# Fitting a nanobody to holo-[acyl-carrier-protein] synthase

How does a binder grip a surface that mixes exposed backbone, charged side chains and small nonpolar patches? Polar groups must give up water and find new partners, while nonpolar ones need a close fit. That is the problem posed by this site on bacterial holo-[acyl-carrier-protein] synthase, where strands lie beside loops and a helix.

The target sequence: MILGIGSDIVHVPRIARAMEKPRFLARVYTPGERAYAQGRRAGAAASFAARFAGKEAVLKAFGTGLRDGTLRDIEILPDALGAPQVTLAGRFAERAAKLGVAKIWMTLSHEREYATAYCVLEGQR

The starting nanobody: QVQLQESGGGLVQAGGSLRLSCAVSGILVSLAAMYWYRQAPGKQRELVAIIRSSGRIEYADSAKGRFTISRDNTKNTVYLQMDNLKPEDTAVYYCNATYNNTFYWGQGTQVTVSS

This is the structural model for those sequences.
Amino acid sequence: MILGIGSDIVHVPRIARAMEKPRFLARVYTPGERAYAQGRRAGAAASFAARFAGKEAVLKAFGTGLRDGTLRDIEILPDALGAPQVTLAGRFAERAAKLGVAKIWMTLSHEREYATAYCVLEGQR
Amino acid sequence: QVQLQESGGGLVQAGGSLRLSCAVSGILVSLAAMYWYRQAPGKQRELVAIIRSSGRIEYADSAKGRFTISRDNTKNTVYLQMDNLKPEDTAVYYCNATYNNTFYWGQGTQVTVSS
Repeated sequence: MILGIGSDIVHVPRIARAMEKPRFLARVYTPGERAYAQGRRAGAAASFAARFAGKEAVLKAFGTGLRDGTLRDIEILPDALGAPQVTLAGRFAERAAKLGVAKIWMTLSHEREYATAYCVLEGQR
Repeated sequence: QVQLQESGGGLVQAGGSLRLSCAVSGILVSLAAMYWYRQAPGKQRELVAIIRSSGRIEYADSAKGRFTISRDNTKNTVYLQMDNLKPEDTAVYYCNATYNNTFYWGQGTQVTVSS
């Protein structure tokens, strides 16, 4: 059963500008996400923007907002096939357990100046 | 077929220690996010600890300083060392693995702490 759905679109230059501020990357992204996206070199801003959109899509799918959690509690990294894999911690791990989330579907896209993400939360049967 | 089997629960006096184990088959614990949750009677299931595939560890406030999560990649097993146990730690403890966006649950092991 579908427990929630969310999507987001992010302007890549907005993320590029935010990256100029001290601590933005550390406040929003996990160490694994920073290592992965910075490894994209010229593509780093797009990679961060896609993950930002992904985190926002997860928030919308839960429908509870951030509350007392952080965006670092939502980690989005590629699996072996390059597909986004979502790992939850903190309050989002608790919310997922409470709601009976069995699977998180995530897709990321980027074209020119925009990054998008879609998220579906699936429960047990 | 992914299976998680918890063990090591039981009855212990307050101040005592227990080590829980979660033996995993069907996936590698080194590639998953591994969790311990607990559920006390009449309460909702709550997060206790997580160890991510990267090795990064987080604890709930109730577990900090007393509980230690670890993994043994050779045995494909995750542990929860619980020290200085208190009656309020009484619960069924569940292992969870998150891999490939899918959540896998064990059956749980009972921990009872007497005063």

All structures and binding effects here are computed, not measured. Residues are numbered sequentially along each chain, not by an antibody scheme.

At the start, the binder's CDR3 loop pairs backbone to backbone with a target strand, its N101 and F103 meeting the target's I104 and A102. In CDR2, R52 forms a salt bridge with target E75, while framework residues Y37, Q44, L47 and W105 rest against a target helix. This design is our first lead.

## Round 1

With E58K and F103Y, is the binder predicted to hold onto the target as well as before? No, far less well. In the current lead, CDR2 residue E58 sits near the like-charged target D73, and F103 lies against target A96, V101, A102 and I104. Reversing the charge looks attractive, but the variant cannot be placed reliably on the target, and neither mutation can be blamed alone. Both are dropped.

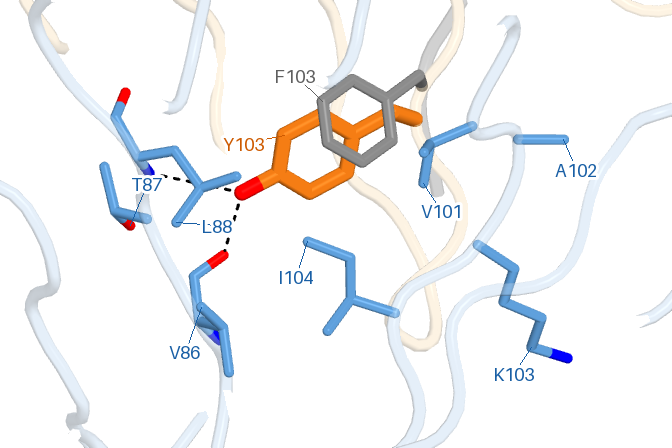
F103Y beside target V101, A102 and I104, with the old side chain gray, the new one orange and target residues blue. The close-ups each come from a single predicted structure, whose polar contacts are dashed; the discussion ignores those that don't recur across predictions.

## Round 2

Is E58Y likely to strengthen binding? No, it is predicted to weaken it greatly. Tyrosine removes the negative charge near target D73, yet no dependable model of the complex emerges. An apparent repulsion is evidently not enough reason to replace a residue, and E58 stays.

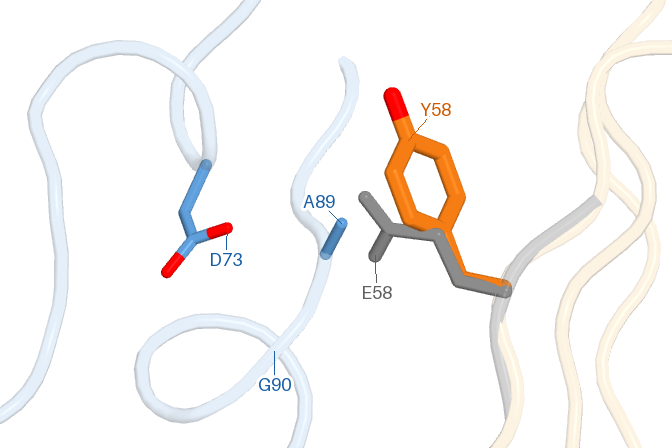
E58Y laid onto the earlier design's pose, near target D73, A89 and G90.

## Round 3

Is the T102G variant expected to bind worse? Yes, much worse. This CDR3 threonine only grazes target A102 and K103, but it sits between the binder residues that pair with that strand. The variant's placement is uncertain, so we can only infer that glycine makes this segment too flexible. The threonine is kept.

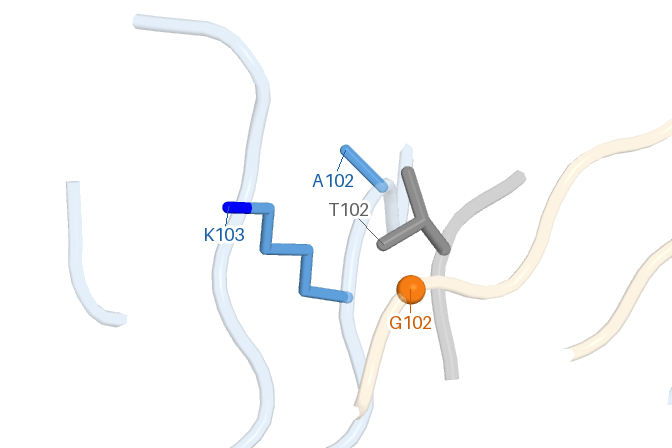
T102G next to target A102 and K103.

## Round 4

Is complex formation favored or disfavored by Y35L with N100H? Strongly disfavored, in the prediction. Y35 in CDR1 hydrogen-bonds to the backbone of target L88, and the backbone of N100 in CDR3 bonds to target Q85. Leucine lacks tyrosine's hydroxyl, which may matter, but the mutations are not separated and their new contacts are unclear. We keep neither.

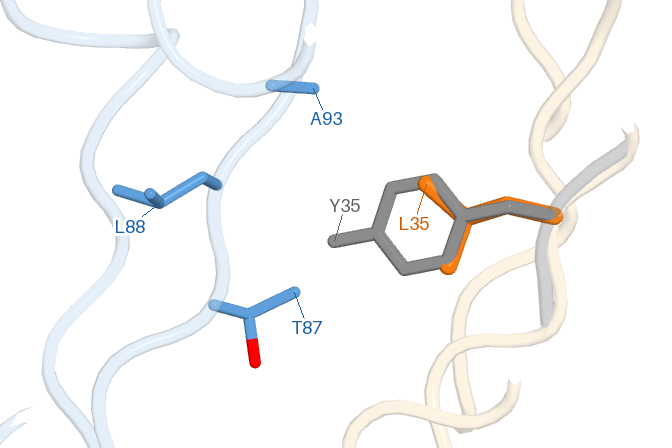
Y35L overlaid on the earlier design's pose, with target T87, L88 and A93.

## Round 5

Could S53R with F103Y boost affinity for the target? Yes, predicted binding rises sharply, and this becomes the current lead. S53 in CDR2 has no lasting contact, whereas the longer arginine hydrogen-bonds to target Q85 and the backbone of P78. Y103 retains the backbone pairing and most of the phenylalanine's packing, though not that with target V101.

Elsewhere, binder R56 gains a salt bridge to target E75, and the backbone of binder L47 bonds to target E94. Against that, binder E46 comes near the like-charged E94, and binder N100 loses its bond to Q85. The arginine's reach is a plausible explanation, but the credit belongs to the pair.

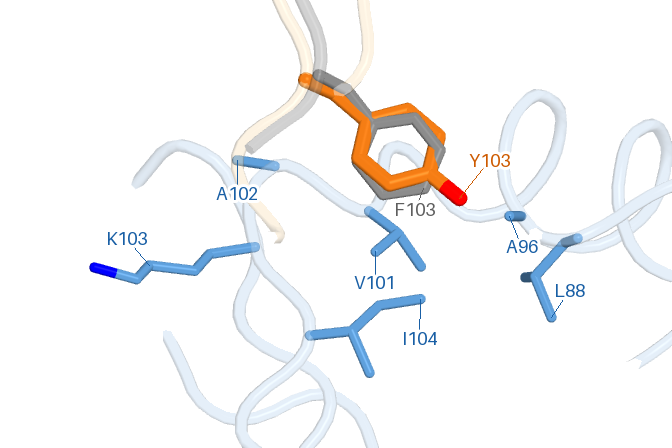
F103Y among target A96, V101, A102 and I104.

## Round 6

Relative to the current lead, would R52Y be expected to raise or lower binding? Raise it, most likely, so we carry it forward. The CDR2 arginine lies against target E75 and forms a salt bridge with it. Tyrosine gives up the bridge but rests on both E75 and target T87. With binder R56 already pairing with that acid, a broad ring may be more useful here than another charge.

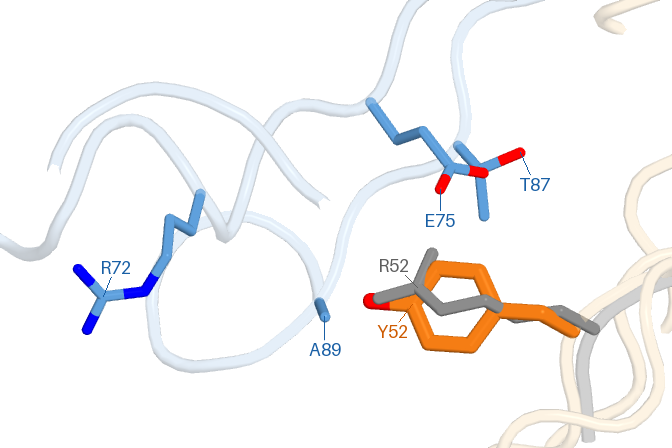
R52Y beside target E75 and T87.

## Round 7

Does the R56F variant still hold on as well in the model? No, its hold is far weaker. R56 in CDR2 touches target P31 and supplies the salt bridge to E75, which phenylalanine cannot make. No trustworthy pose is found, but leaving that acid without its partner is a reasonable suspect. R56 remains.

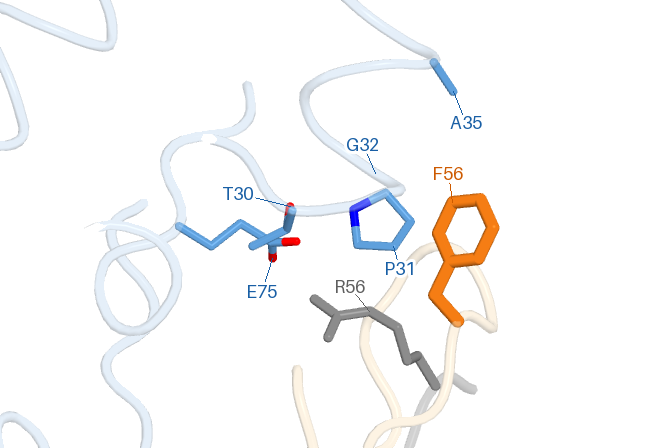
R56F near target T30, P31 and E75.

## Round 8

Are I57A and N100R together likely to strengthen binding? Yes, the prediction improves, and both join the current lead. Position 57 in CDR2 makes no steady contact before or after. In CDR3, N100 only brushes the target, while arginine lies against target D79, forms a salt bridge with it and bonds through its backbone to Q85. The new charge pair may outweigh binder Y37 losing its packing with target A97, although an indirect effect of I57A cannot be excluded.

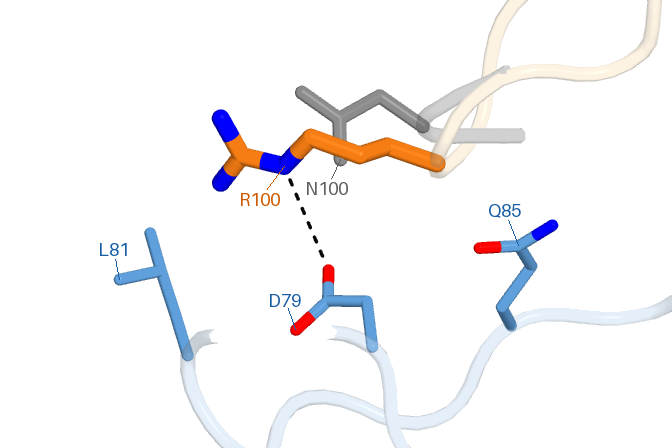
N100R with target D79, L81 and Q85.

## Round 9

Should we expect the A33L variant to bind worse? Yes, far worse. A33 in CDR1 just reaches target T87, and the leucine variant settles into no convincing pose. Perhaps there is room only for a small side chain, since a light contact need not mean an empty pocket. Alanine stays.

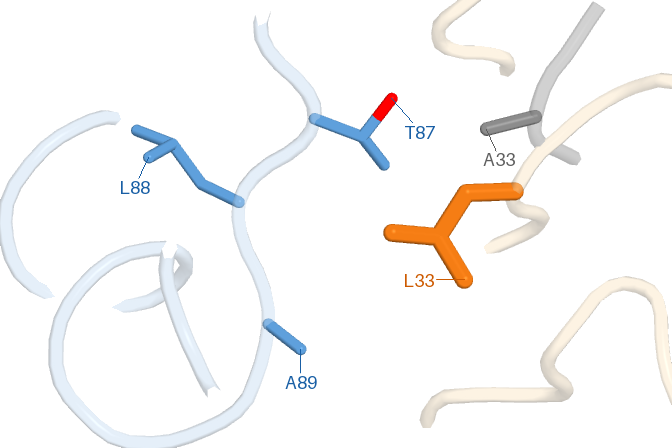
A33L facing target T87, L88 and A89.

## Round 10

Does N101D favor or disfavor the modelled complex? It strongly disfavors it, and is dropped. Both versions of this CDR3 residue pair with the backbone of target I104 and lean on target W105, so the contacts do not explain the loss. One possibility is the cost of stripping water from a charged group that gains no partner.

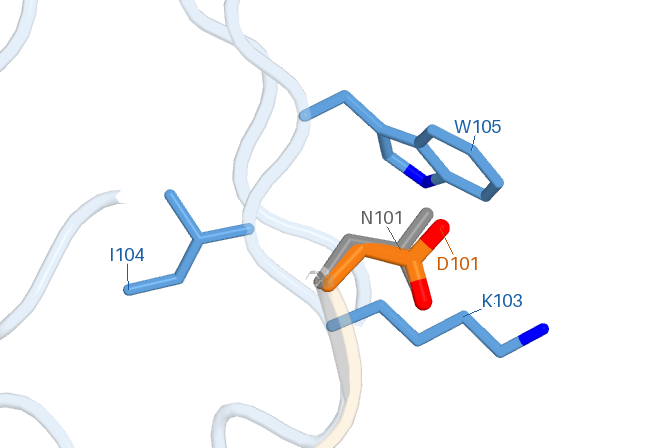
N101D beside target K103, I104 and W105.

## Round 11

Could R53L boost affinity? No, predicted binding falls. The arginine hydrogen-bonds to the backbone of target P78, whereas leucine has no side-chain donor and finds no stable contact. Binder I50 gains packing against target A89, apparently too little to compensate. We keep R53.

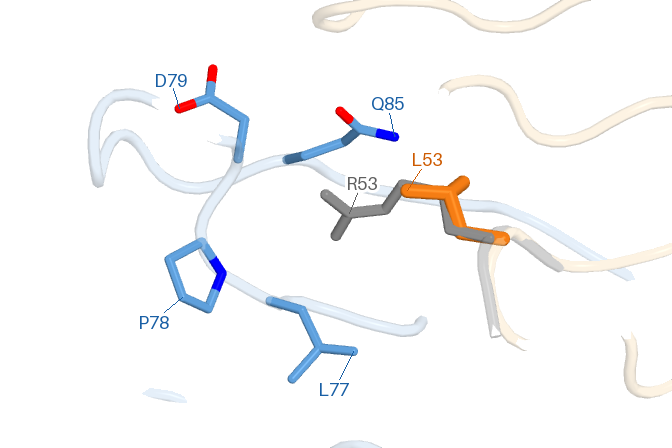
R53L near target L77, P78 and Q85.

## Round 12

Would Y99P be expected to raise or lower binding? Neither; it likely leaves binding about level. Y99 in CDR3 has no persistent contact, and proline merely skims target Q85. The backbones of binder T98 and N101 gain hydrogen bonds to Q85, and that of binder R100 gains one to target K103, but R100 loses its salt bridge to target D79. These changes may cancel, and the current lead stands.

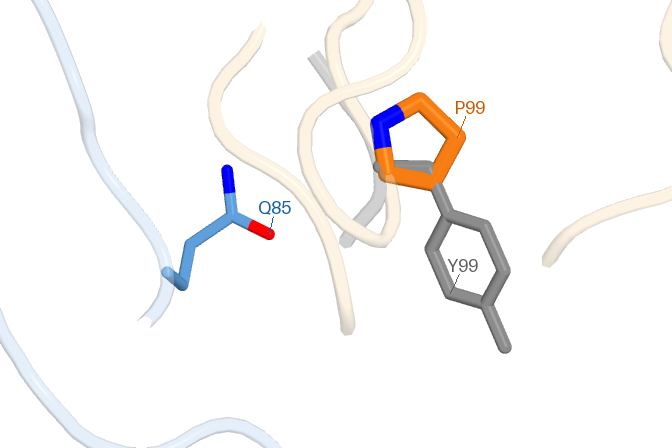
Y99P next to target Q85.

## Round 13

With R53N and T102M, is the binder predicted to hold on as well as before? No, much less well. In the current lead, R53 bonds to the backbone of target P78, and T102 rests against target K103. Asparagine may be too short, and methionine lacks threonine's strand-favoring branched shape. With no reliable structure for the pair, the cause stays open, and both are discarded.

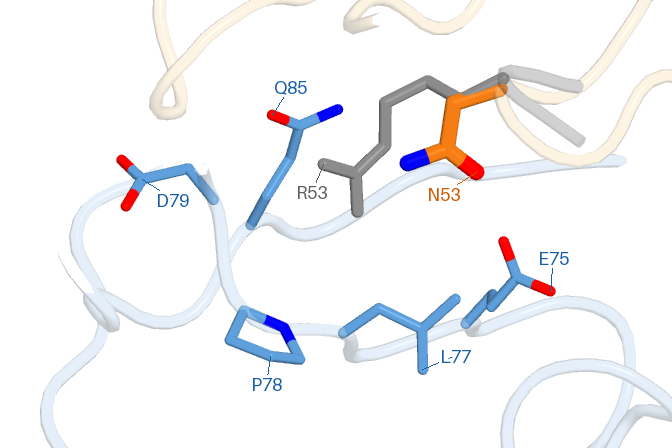
R53N with target L77, P78, D79 and Q85.

## Round 14

Is T98L likely to strengthen binding? Yes, computed binding improves, making this the current lead. The CDR3 threonine hardly meets target Q85 and V86, while leucine fits against target T87. Binder Y37 also regains packing with target A97, and binder Y103 gains it with target V101. The larger nonpolar side chain probably fills space and helps the surrounding interface sit more snugly.

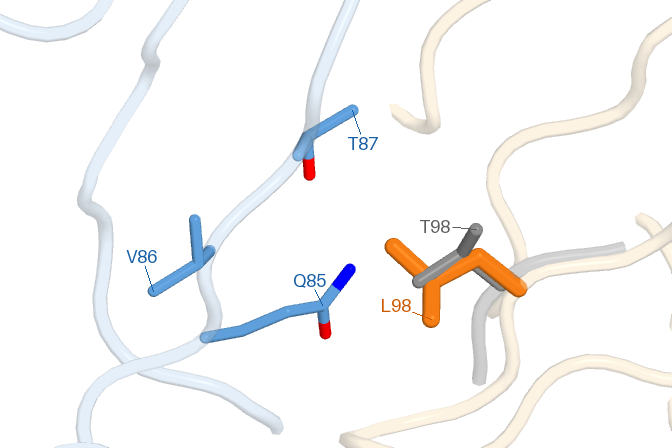
T98L beside target Q85, V86 and T87.

## Round 15

Is a variant carrying A33E and N101L predicted to bind worse? Yes, by a wide margin. A33 lies at the edge of target T87, and N101 pairs with the backbone of target I104, but their replacements cannot be located with confidence. Both positions have already resisted other substitutions, so either could be responsible. Neither mutation is kept.

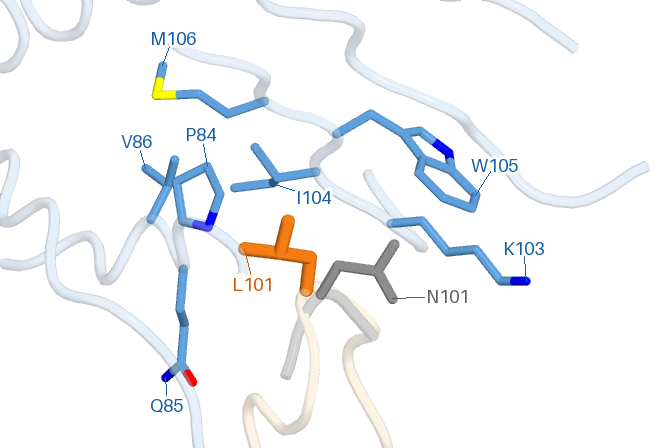
N101L placed on the earlier design's pose, among target Q85, V86, I104 and W105.

## Round 16

Is complex formation favored or disfavored by R53N with R100L? Disfavored, according to the model. N53 loses the bond to target P78 and scarcely reaches Q85. L100 still lies against target D79 and L81 but cannot form the salt bridge. New backbone bonds from binder L100 and N101 to target Q85 seem not to repay these losses, so both arginines stay.

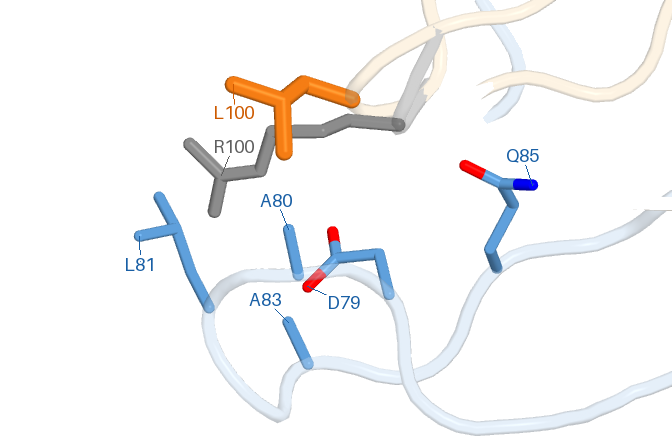
R100L near target D79, L81 and Q85.

## Round 17

Could R53P with L98T boost affinity? No, predicted binding drops steeply. Proline loses the bond to target P78 and may also constrain CDR2. Returning to threonine trades packing on target T87 for a faint touch on V86. Binder Y103 loses target V101 too, although binder R100 and N101 gain backbone bonds to target Q85, and N101 settles against target I104. Both mutations plausibly contribute, and neither is adopted.

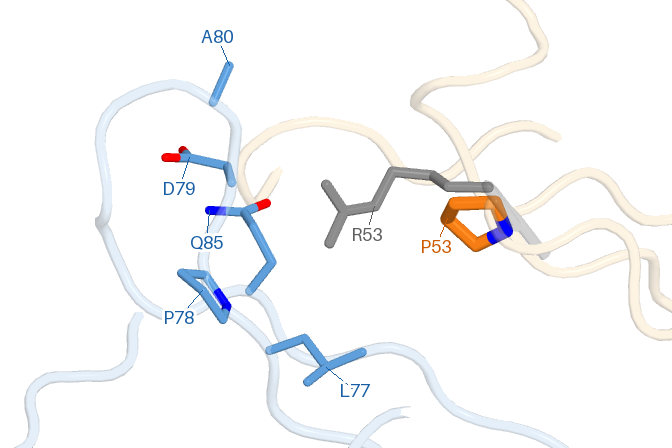
R53P beside target L77, P78 and D79.

## What this target wants

The best design overall carries R52Y, S53R, I57A, T98L, N100R and F103Y. It is predicted to bind far better than the start, with a confidently modelled interface.

Its sequence: QVQLQESGGGLVQAGGSLRLSCAVSGILVSLAAMYWYRQAPGKQRELVAIIYRSGRAEYADSAKGRFTISRDNTKNTVYLQMDNLKPEDTAVYYCNALYRNTYYWGQGTQVTVSS

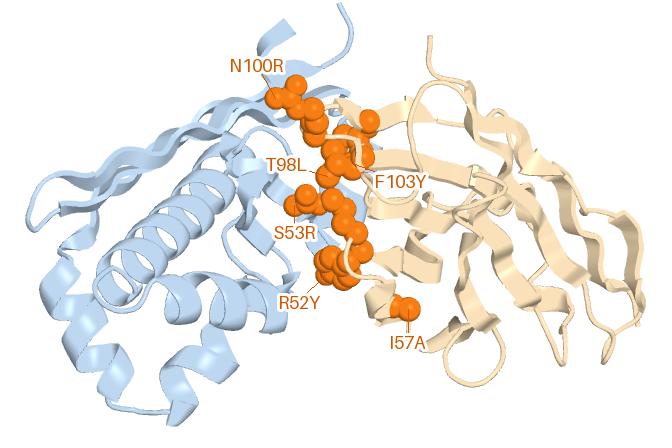
The whole final complex, with the target pale blue, the binder pale orange and side chains that differ from the start as orange spheres.

The predictions favor long, positively charged side chains along the target's acidic strand: binder R56 for E75, binder R100 for D79, and binder R53 as a hydrogen-bond donor to the backbone of P78. Around target T87 they favor uncharged bulk, with an aromatic ring at binder position 52 and leucine at 98.

These contacts build on a foundation present from the start. Binder N101 and an aromatic residue at 103 pair with the backbone of target I104 and A102, binder Y35 bonds to the backbone of target L88, and the framework's Y37, Q44, L47 and W105 cover the target helix.

On the binder, the predictions argue against enlarging A33, putting an acid at 101 or glycine at 102, and exchanging the arginines at 53 and 56, and probably 100, for nonpolar residues. They also favor leaving E58 alone despite its nearness to target D73, a preference the contacts do not explain.